Researcher: A lone tryptophan stands out among the strand residues of this site on Lrrc15_0, a protein from braconid wasps. The target sequence is: MSSVWALGLLFFVKSIEIVQSRCSKSQYESGPGYWLKCSNGTIADVSNEEGLSAITMLNSNMKYISANSFIKHRGTLIVLNLQNCEISDVHPLTFSIFPKLKKLSLSHNKLQHLSNSWFADTPNLEQLDFTYNQIETIQTDFFKRIPSLRLLSLDGNHLNCLNPKELEPLGSLAKIRILENPLSLLCRQKVKITF

The starting binder is a nanobody, numbered sequentially along its chain: QVQLQESGGGLVQAGGSLRLSCAASGSTRDIDQVGWYRQAPGKEREFVAAINIFDDTKYADSVKGRFTISRDNAKNTVYLQMNSLKPEDTAVYYCAVTRLFSDNYEYWGQGTQVTVSS

Predicted complex (target, then binder):
Amino acid sequence: MSSVWALGLLFFVKSIEIVQSRCSKSQYESGPGYWLKCSNGTIADVSNEEGLSAITMLNSNMKYISANSFIKHRGTLIVLNLQNCEISDVHPLTFSIFPKLKKLSLSHNKLQHLSNSWFADTPNLEQLDFTYNQIETIQTDFFKRIPSLRLLSLDGNHLNCLNPKELEPLGSLAKIRILENPLSLLCRQKVKITF
Amino acid sequence: QVQLQESGGGLVQAGGSLRLSCAASGSTRDIDQVGWYRQAPGKEREFVAAINIFDDTKYADSVKGRFTISRDNAKNTVYLQMNSLKPEDTAVYYCAVTRLFSDNYEYWGQGTQVTVSS
Repeated sequence: MSSVWALGLLFFVKSIEIVQSRCSKSQYESGPGYWLKCSNGTIADVSNEEGLSAITMLNSNMKYISANSFIKHRGTLIVLNLQNCEISDVHPLTFSIFPKLKKLSLSHNKLQHLSNSWFADTPNLEQLDFTYNQIETIQTDFFKRIPSLRLLSLDGNHLNCLNPKELEPLGSLAKIRILENPLSLLCRQKVKITF
Repeated sequence: QVQLQESGGGLVQAGGSLRLSCAASGSTRDIDQVGWYRQAPGKEREFVAAINIFDDTKYADSVKGRFTISRDNAKNTVYLQMNSLKPEDTAVYYCAVTRLFSDNYEYWGQGTQVTVSS
């Protein structure tokens, strides 16, 4: 009697914890498919799901990402948000296999450099967020790889300047956010004039 | 943490006009899309119009050509100009916002009543 009740109580507590799992899945309201949202999640949590048009990973230690990290969803992924995931390294062509990718956020990570090797054939990428990283440099021709971009967020980084000529591939419609960077006075004037 | 306040509702005769306002406060830099939804008694909430940070607009078929959504960034306010109003436009109108890199409309106002008399 008492051992049966104790086992039942333990099972009930574990059932509650399972219902309160680190991931939840909801309808992607801007189109077909689902939005998976995880806190303290893993790549396996993403790989075990079907039909994902959007992925949000919060506080989910990844250090390193590559194209293989999200490859199961390559044909459906529209939104990828990896916030506070300790990401310090992005493999070449990581974002090259997602033709529908429209919004990418790597906010609150450990990135120090933006590499022109990360992107190829991302015709729908419109919003890119690197807010609150440690970015010091942007590789030459980075923006030529993402010509459809409409919003670039670089707030809270370590940038001294942003060369207006490197921004020309984005055209006049792009919005650039670059608050909380150690921009020189002269450079702030040049960036303001361009965008 | 966005707060939304709708205003501009009221009673109007069919064929008349109203302008609704949705004023946003709090963390407004994170706002992507502002949308208007409406709910008539006994019906489900339905989409009316939306505008994003790029001024791209969308309209429900039932309001195209009659309603115009616009934004004033200096005031953090989105407007819905409603012309040629019909009795079937009678509803509580809600504004709502999506945040950048978030899902669905997460913040909603309390609503403003629009009543169109015949």

How do they meet?

Modeller: Structures and binding changes alike are a model's predictions for each variant, not measurements. That tryptophan is the target's W35, and the binder's D103 in CDR3 rests against it. In the same loop, F101 lies on the target's strands around K103 and S105, and L100 touches the target's L151. CDR2 contributes F54 and D56 near the target's R150. From CDR1, R29 and D32 form salt bridges with the target's D155 and K103, respectively.

Researcher: What does F54N in CDR2 do?

Modeller: It is predicted to diminish binding. The phenylalanine lies against the target's Q127, R150, L151 and K175. Asparagine keeps only R150, adding a hydrogen bond to its backbone. That bond and small gains in CDR3 apparently cannot replace a broad ring covering leucine and the aliphatic stems of the basic residues. The starting sequence remains the working design.

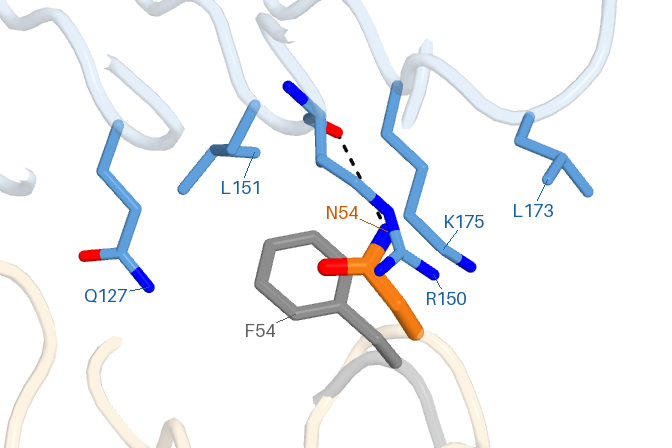
F54N near the target's Q127, R150, L151 and K175, with the old side chain gray, the new one orange and target residues blue. The close-ups each come from a single predicted structure, whose polar contacts are dashed; the text goes by what most predictions agree on, which may be fewer bonds.

Researcher: And S102P, in CDR3?

Modeller: That is computed to be strongly unfavorable, and it is dropped. The serine only grazes the target's W35, yet the mutant has no reliable docked arrangement. Proline restricts the backbone and removes an amide hydrogen, so it may distort the loop that presents the binder's F101.

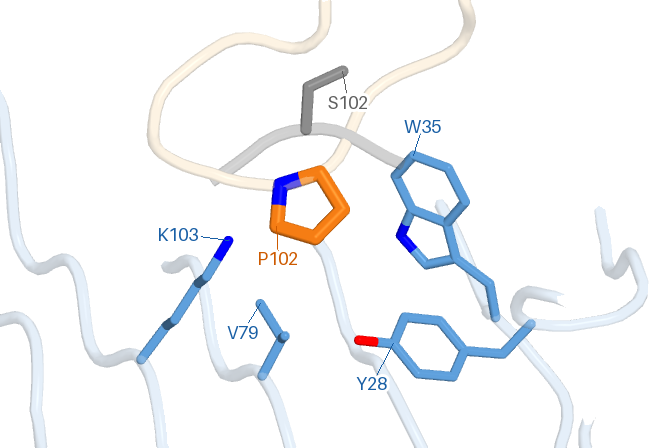
S102P beside the target's Y28, W35, V79 and K103.

Researcher: How does D32E/F54D fare, changing CDR1 and CDR2 together?

Modeller: The pair is predicted to diminish binding sharply and is not kept. With no dependable placement of the binder, there are no new contacts to read. Aspartate at 54 gives up the ring's nonpolar surface, a plausible cost, but this mutant cannot separate the two mutations.

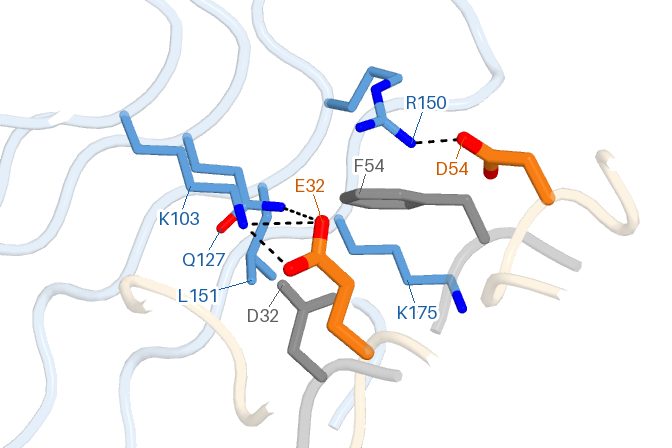
D32E and F54D with the target's K103, Q127, R150, L151 and K175.

Researcher: What about D56E/S102E, in CDR2 and CDR3?

Modeller: This is predicted to boost binding, and it becomes the working design. The binder's E56 preserves the salt bridge to the target's R150, while E102 reaches the target's K37 for a new one that serine could not make. Long acidic side chains seem to suit these basic neighbors, though neither mutation can be credited alone.

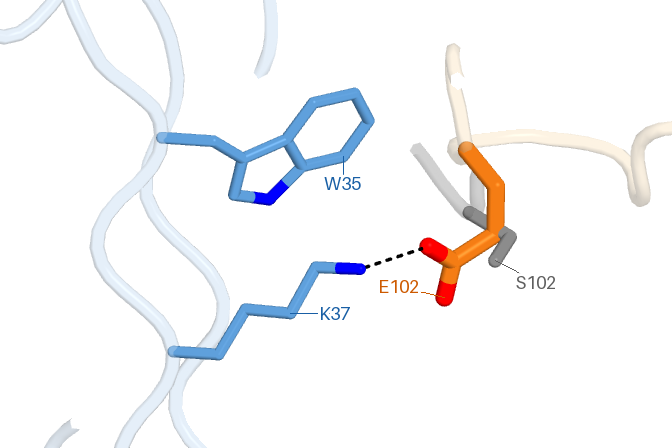
S102E next to the target's W35 and K37.

Researcher: On that background, what comes of D32S in CDR1?

Modeller: Predicted binding is essentially unchanged, so the working design keeps D32. Serine gives up the salt bridge to the target's K103 and finds no lasting partner. The aspartate's bridge seems to contribute little, perhaps because exposed charges are already well served by water.

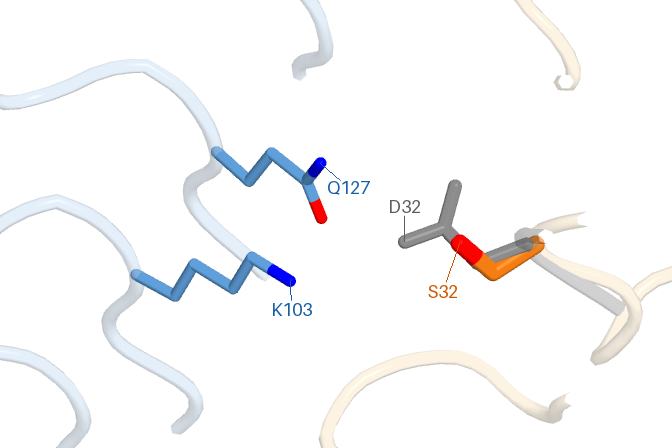
D32S near the target's K103 and Q127.

Researcher: And D32E by itself?

Modeller: It is computed to be favorable and joins the working design. Glutamate keeps the bridge to the target's K103 and adds a hydrogen bond to the target's Q127. Its extra methylene probably lets one carboxylate serve both partners, so reach matters as well as charge. This also points toward F54D as the problem in the earlier pair, although the background differs.

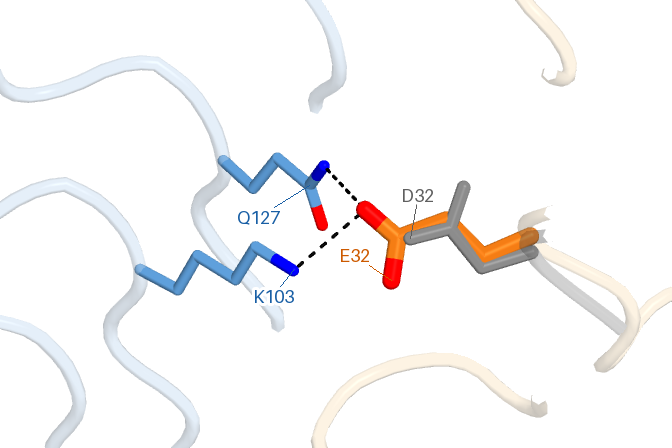
D32E with the target's K103 and Q127.

Researcher: What happens with R29A/E32G/E102D/D103L, across CDR1 and CDR3?

Modeller: The set is predicted to diminish binding greatly and is discarded. The binder shifts on the site. Its A29 keeps a backbone hydrogen bond to the target's R177 but loses the bridge to D155, and G32 and D102 lose their target partners. Its L103 sits against the target's Y28, W35 and V79, without aspartate's hydrogen bonds to the target's E29 and S30. New contacts, including a bridge from the binder's D30 to the target's R177, apparently do not repay those losses.

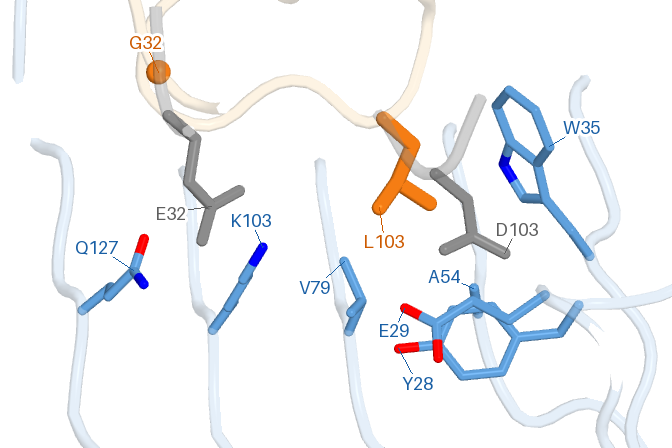
E32G and D103L among the target's Y28, E29, W35, V79, K103 and Q127.

Researcher: How about R29Q/E32D/E56A/F101L, which spans all three loops?

Modeller: It is computed to be very unfavorable, so the working design stands. No trustworthy complex emerges. The mutations remove the charges that pair with the target's D155 and R150, undo the glutamate at 32 and shrink the ring at 101. Their separate costs are unknown.

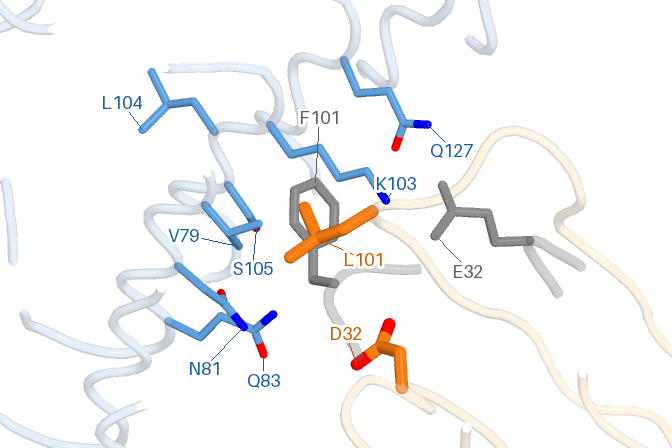
E32D and F101L by the target's N81, K103, S105 and Q127.

Researcher: And R29Q/E32W/L100M/F101L, in CDR1 and CDR3?

Modeller: Again, the mutant is predicted to diminish binding severely and is set aside. Its position on the target is unresolved. Both CDR1 salt bridges lose their charged side chains, and both nonpolar CDR3 residues change shape. It shares R29Q and F101L with the previous mutant, which makes them suspects without isolating either.

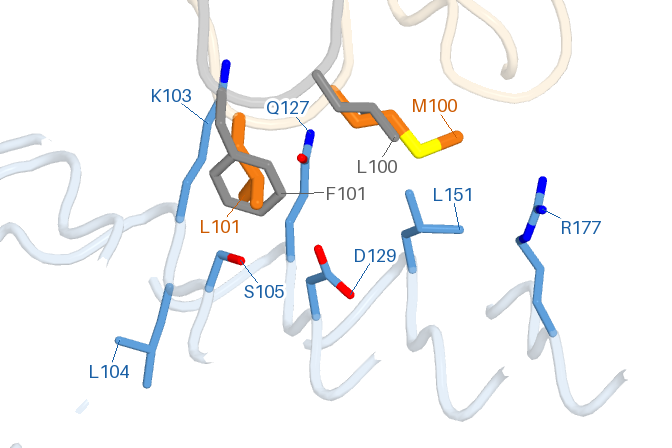
L100M and F101L near the target's K103, S105, D129 and L151.

Researcher: What does D30R in CDR1 bring?

Modeller: It is computed to be about neutral and is not adopted. The aspartate has no consistent contact, whereas arginine forms a salt bridge with the target's D129. The pairing makes chemical sense, but the cost of ordering and desolvating a flexible arginine may cancel its benefit.

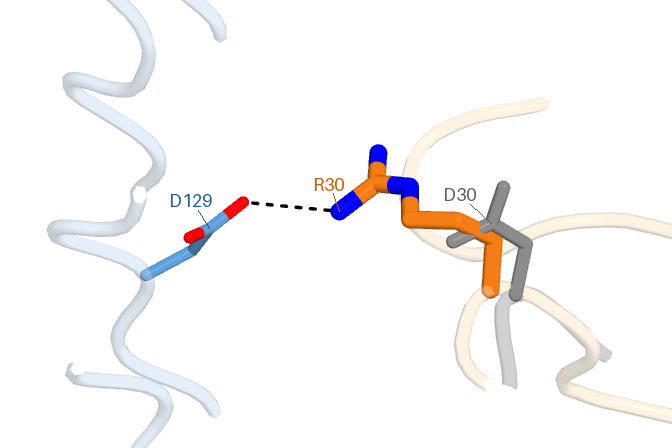
D30R beside the target's D129.

Researcher: Where does R29Q/E32R/F54R/F101Y, across the three loops, come out?

Modeller: It is computed to be highly unfavorable, and none of it is retained. No convincing binding mode appears, so any explanation rests on the old contacts. Arginine at 32 would face the target's K103, and arginine at 54 its R150 and K175, suggesting repulsion. The effect of tyrosine's hydroxyl at 101 is hidden among the other changes.

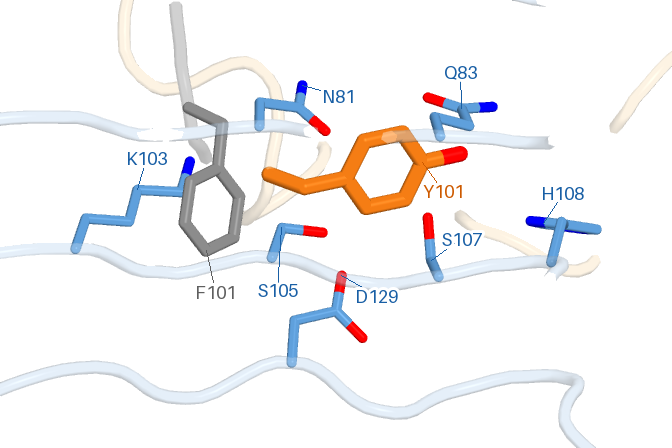
F101Y near the target's N81, K103, S105 and D129.

Researcher: What about F101L alone?

Modeller: It is predicted to diminish binding, so F101 stays. The ring covers the target's N81, K103, L104, S105 and D129, while leucine loses L104 and D129. Both side chains are hydrophobic, so breadth and flatness probably make the difference. The predicted loss is milder than in the two combinations containing F101L, implying that their other mutations matter too.

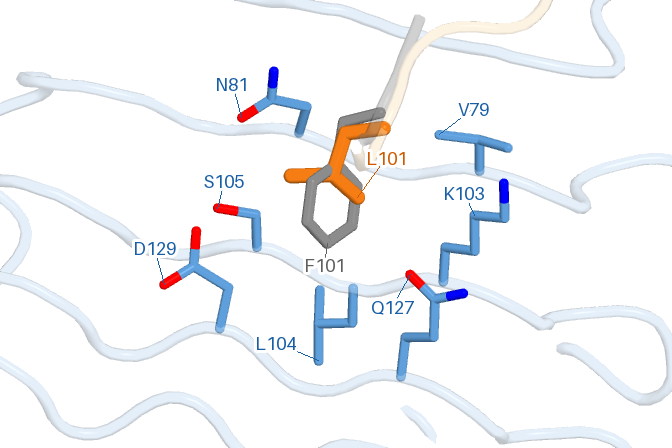
F101L against the target's N81, K103, L104, S105 and D129.

Researcher: And the CDR2 pair I53M/F54M?

Modeller: It is predicted to diminish binding substantially and is left behind. The binder's I53 only brushes the target, whereas M53 settles against the target's L151 and makes a backbone hydrogen bond to K175. But M54 retains only R150 of the ring's three target partners. Flexible chains may be a poor substitute for a rigid ring, though both mutations could contribute.

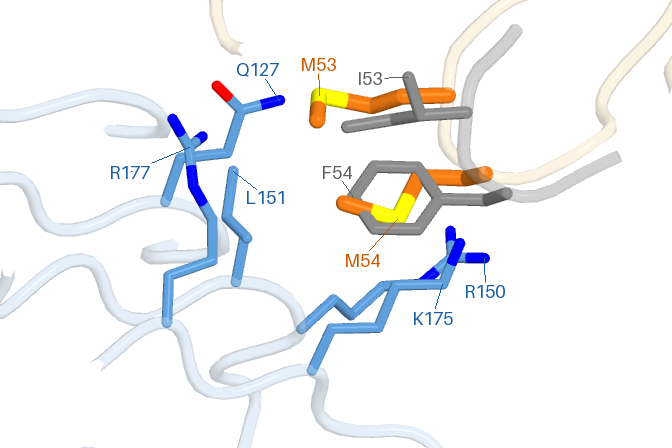
I53M and F54M with the target's R150, L151 and K175.

Researcher: What if CDR3 carries L100F/F101A?

Modeller: That is computed to be strongly unfavorable, leaving the working design as it is. The binder's F100 takes over part of F101's territory, touching the target's K103, L104, S105 and Q127, but gives up leucine's contact with L151. Alanine at 101 hardly reaches anything. One ring apparently cannot do the work of two side chains.

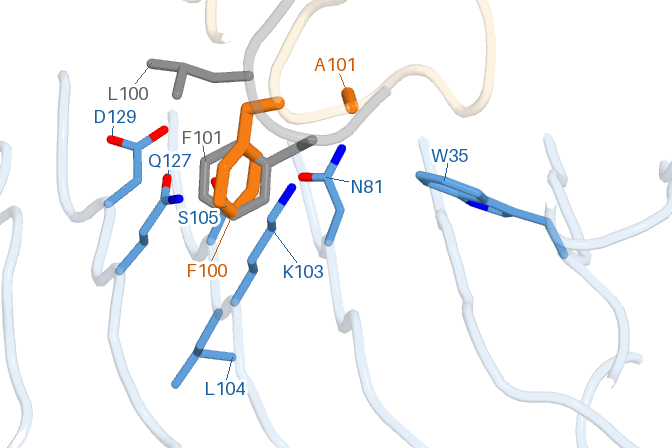
L100F and F101A by the target's N81, K103, L104, S105 and Q127.

Researcher: How does D30R/D103N/N104T/Y105F, in CDR1 and CDR3, compare?

Modeller: It is predicted to boost binding, and all four mutations enter the working design. The binder's R30 again pairs with the target's D129. Its N103 stays against the target's W35 and now hydrogen bonds to the backbone of Q27 and E29 rather than to E29 and S30. Its T104 sits more closely on the target's E29, while F105, like the tyrosine, makes no lasting contact. Removing a negative charge beside that glutamate may help, but no single mutation can claim the gain. The binder's E102 also loses its bridge to the target's K37, so that bridge seems dispensable here.

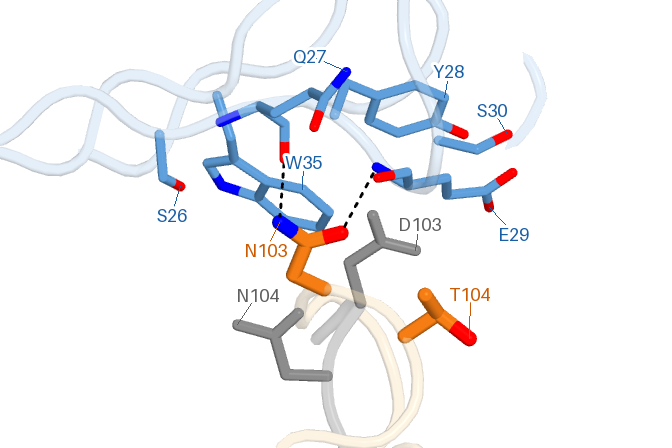
D103N and N104T beside the target's Q27, Y28, E29, S30 and W35.

Researcher: What follows from R29K/E102R, in the same two loops?

Modeller: The pair is predicted to diminish binding heavily and is not carried forward. Lysine at 29 keeps the backbone hydrogen bond to the target's R177 but loses D155 and L179, suggesting that positive charge cannot stand in for arginine's reach and shape. Arginine at 102 finds no partner and may be unwelcome near the target's K37. Either could account for the loss.

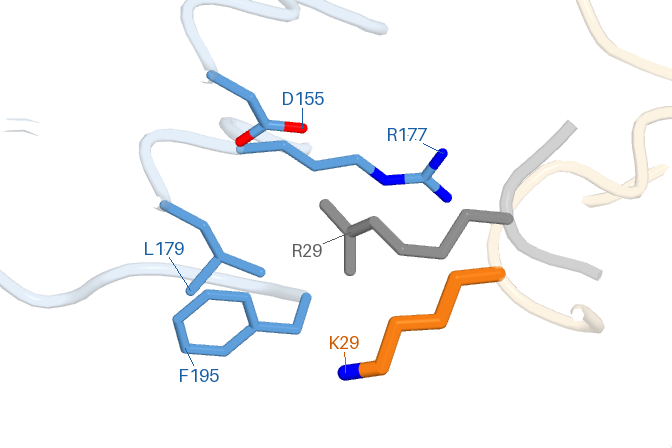
R29K near the target's D155, R177 and L179.

Researcher: And R29L/E32M/F54Q/F101V, over all three loops?

Modeller: It is computed to be very unfavorable, so the working design holds. The binder cannot be placed with confidence. Two salt-bridging residues become nonpolar and both contacting phenylalanines lose their rings, which probably removes too many anchors at once.

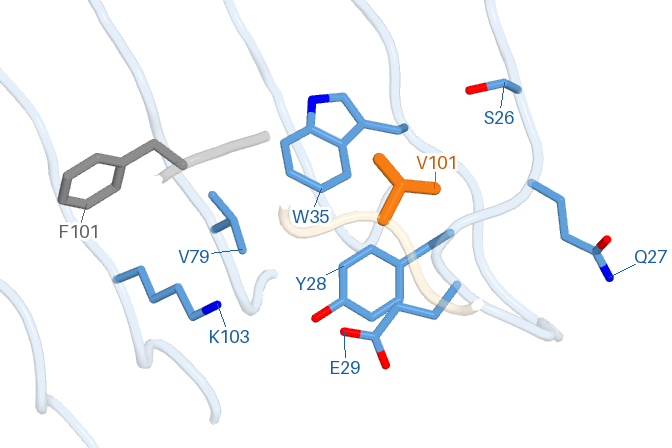
F101V laid onto the earlier design's pose, with the target's Y28, W35, V79 and K103.

Researcher: What about E32T/F54I/E56D/T104W, also over all three?

Modeller: This is predicted to diminish binding drastically and is not kept. Its docking is too uncertain to give contacts. Threonine at 32 lacks the charge for the target's K103, isoleucine at 54 lacks the flat face, and tryptophan at 104 may crowd the target's E29. Aspartate at 56 bridges to the target's R150 in the starting design, making it a less obvious culprit.

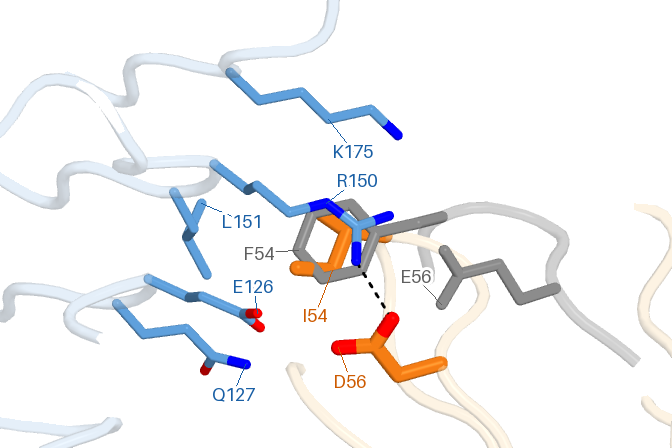
F54I and E56D near the target's Q127, R150, L151 and K175.

Researcher: Which design is best overall?

Modeller: The working design, carrying D30R/D32E/D56E/S102E/D103N/N104T/Y105F. It is predicted to boost binding greatly over the start, with a confidently modelled interface, though whether it really binds is unknown. Its sequence is: QVQLQESGGGLVQAGGSLRLSCAASGSTRRIEQVGWYRQAPGKEREFVAAINIFDETKYADSVKGRFTISRDNAKNTVYLQMNSLKPEDTAVYYCAVTRLFENTFEYWGQGTQVTVSS

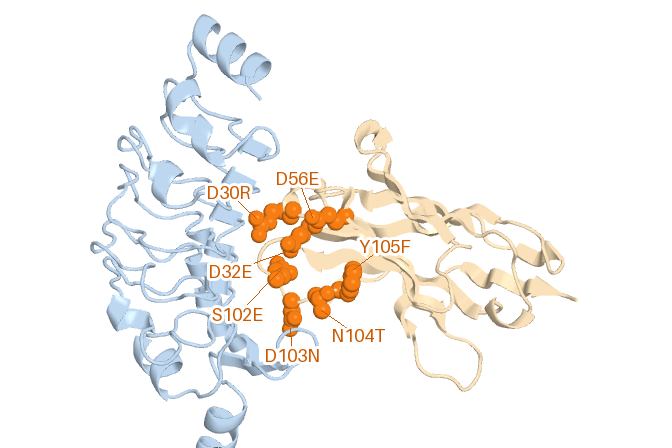
The final complex, with the target pale blue, the binder pale orange and side chains that differ from the start as orange spheres.

Researcher: So what does this target want from a binder?

Modeller: The predictions favor two flat aromatic anchors: the binder's F101 across the target's strands from N81 to D129, and F54 against the target's R150 and K175. Each fares worse with the smaller replacement tried alone. Alongside them, L100 covers the target's L151.

Around these, the predictions favor long, complementary charges. Glutamate at binder position 32 serves the target's K103 and Q127, and an acid at 56 meets its R150. Arginine at 29 pairs with the target's D155, although that position never changes alone, so its importance is less certain. Near the target's W35 and E29, the favored design has small, neutral, polar residues at 103 and 104.

The predictions disfavor proline at 102, trading away either ring, and combinations that strip several polar contacts or set arginine against the target's basic residues. An added salt bridge, such as the one from the binder's R30, is not enough by itself to promise a predicted gain.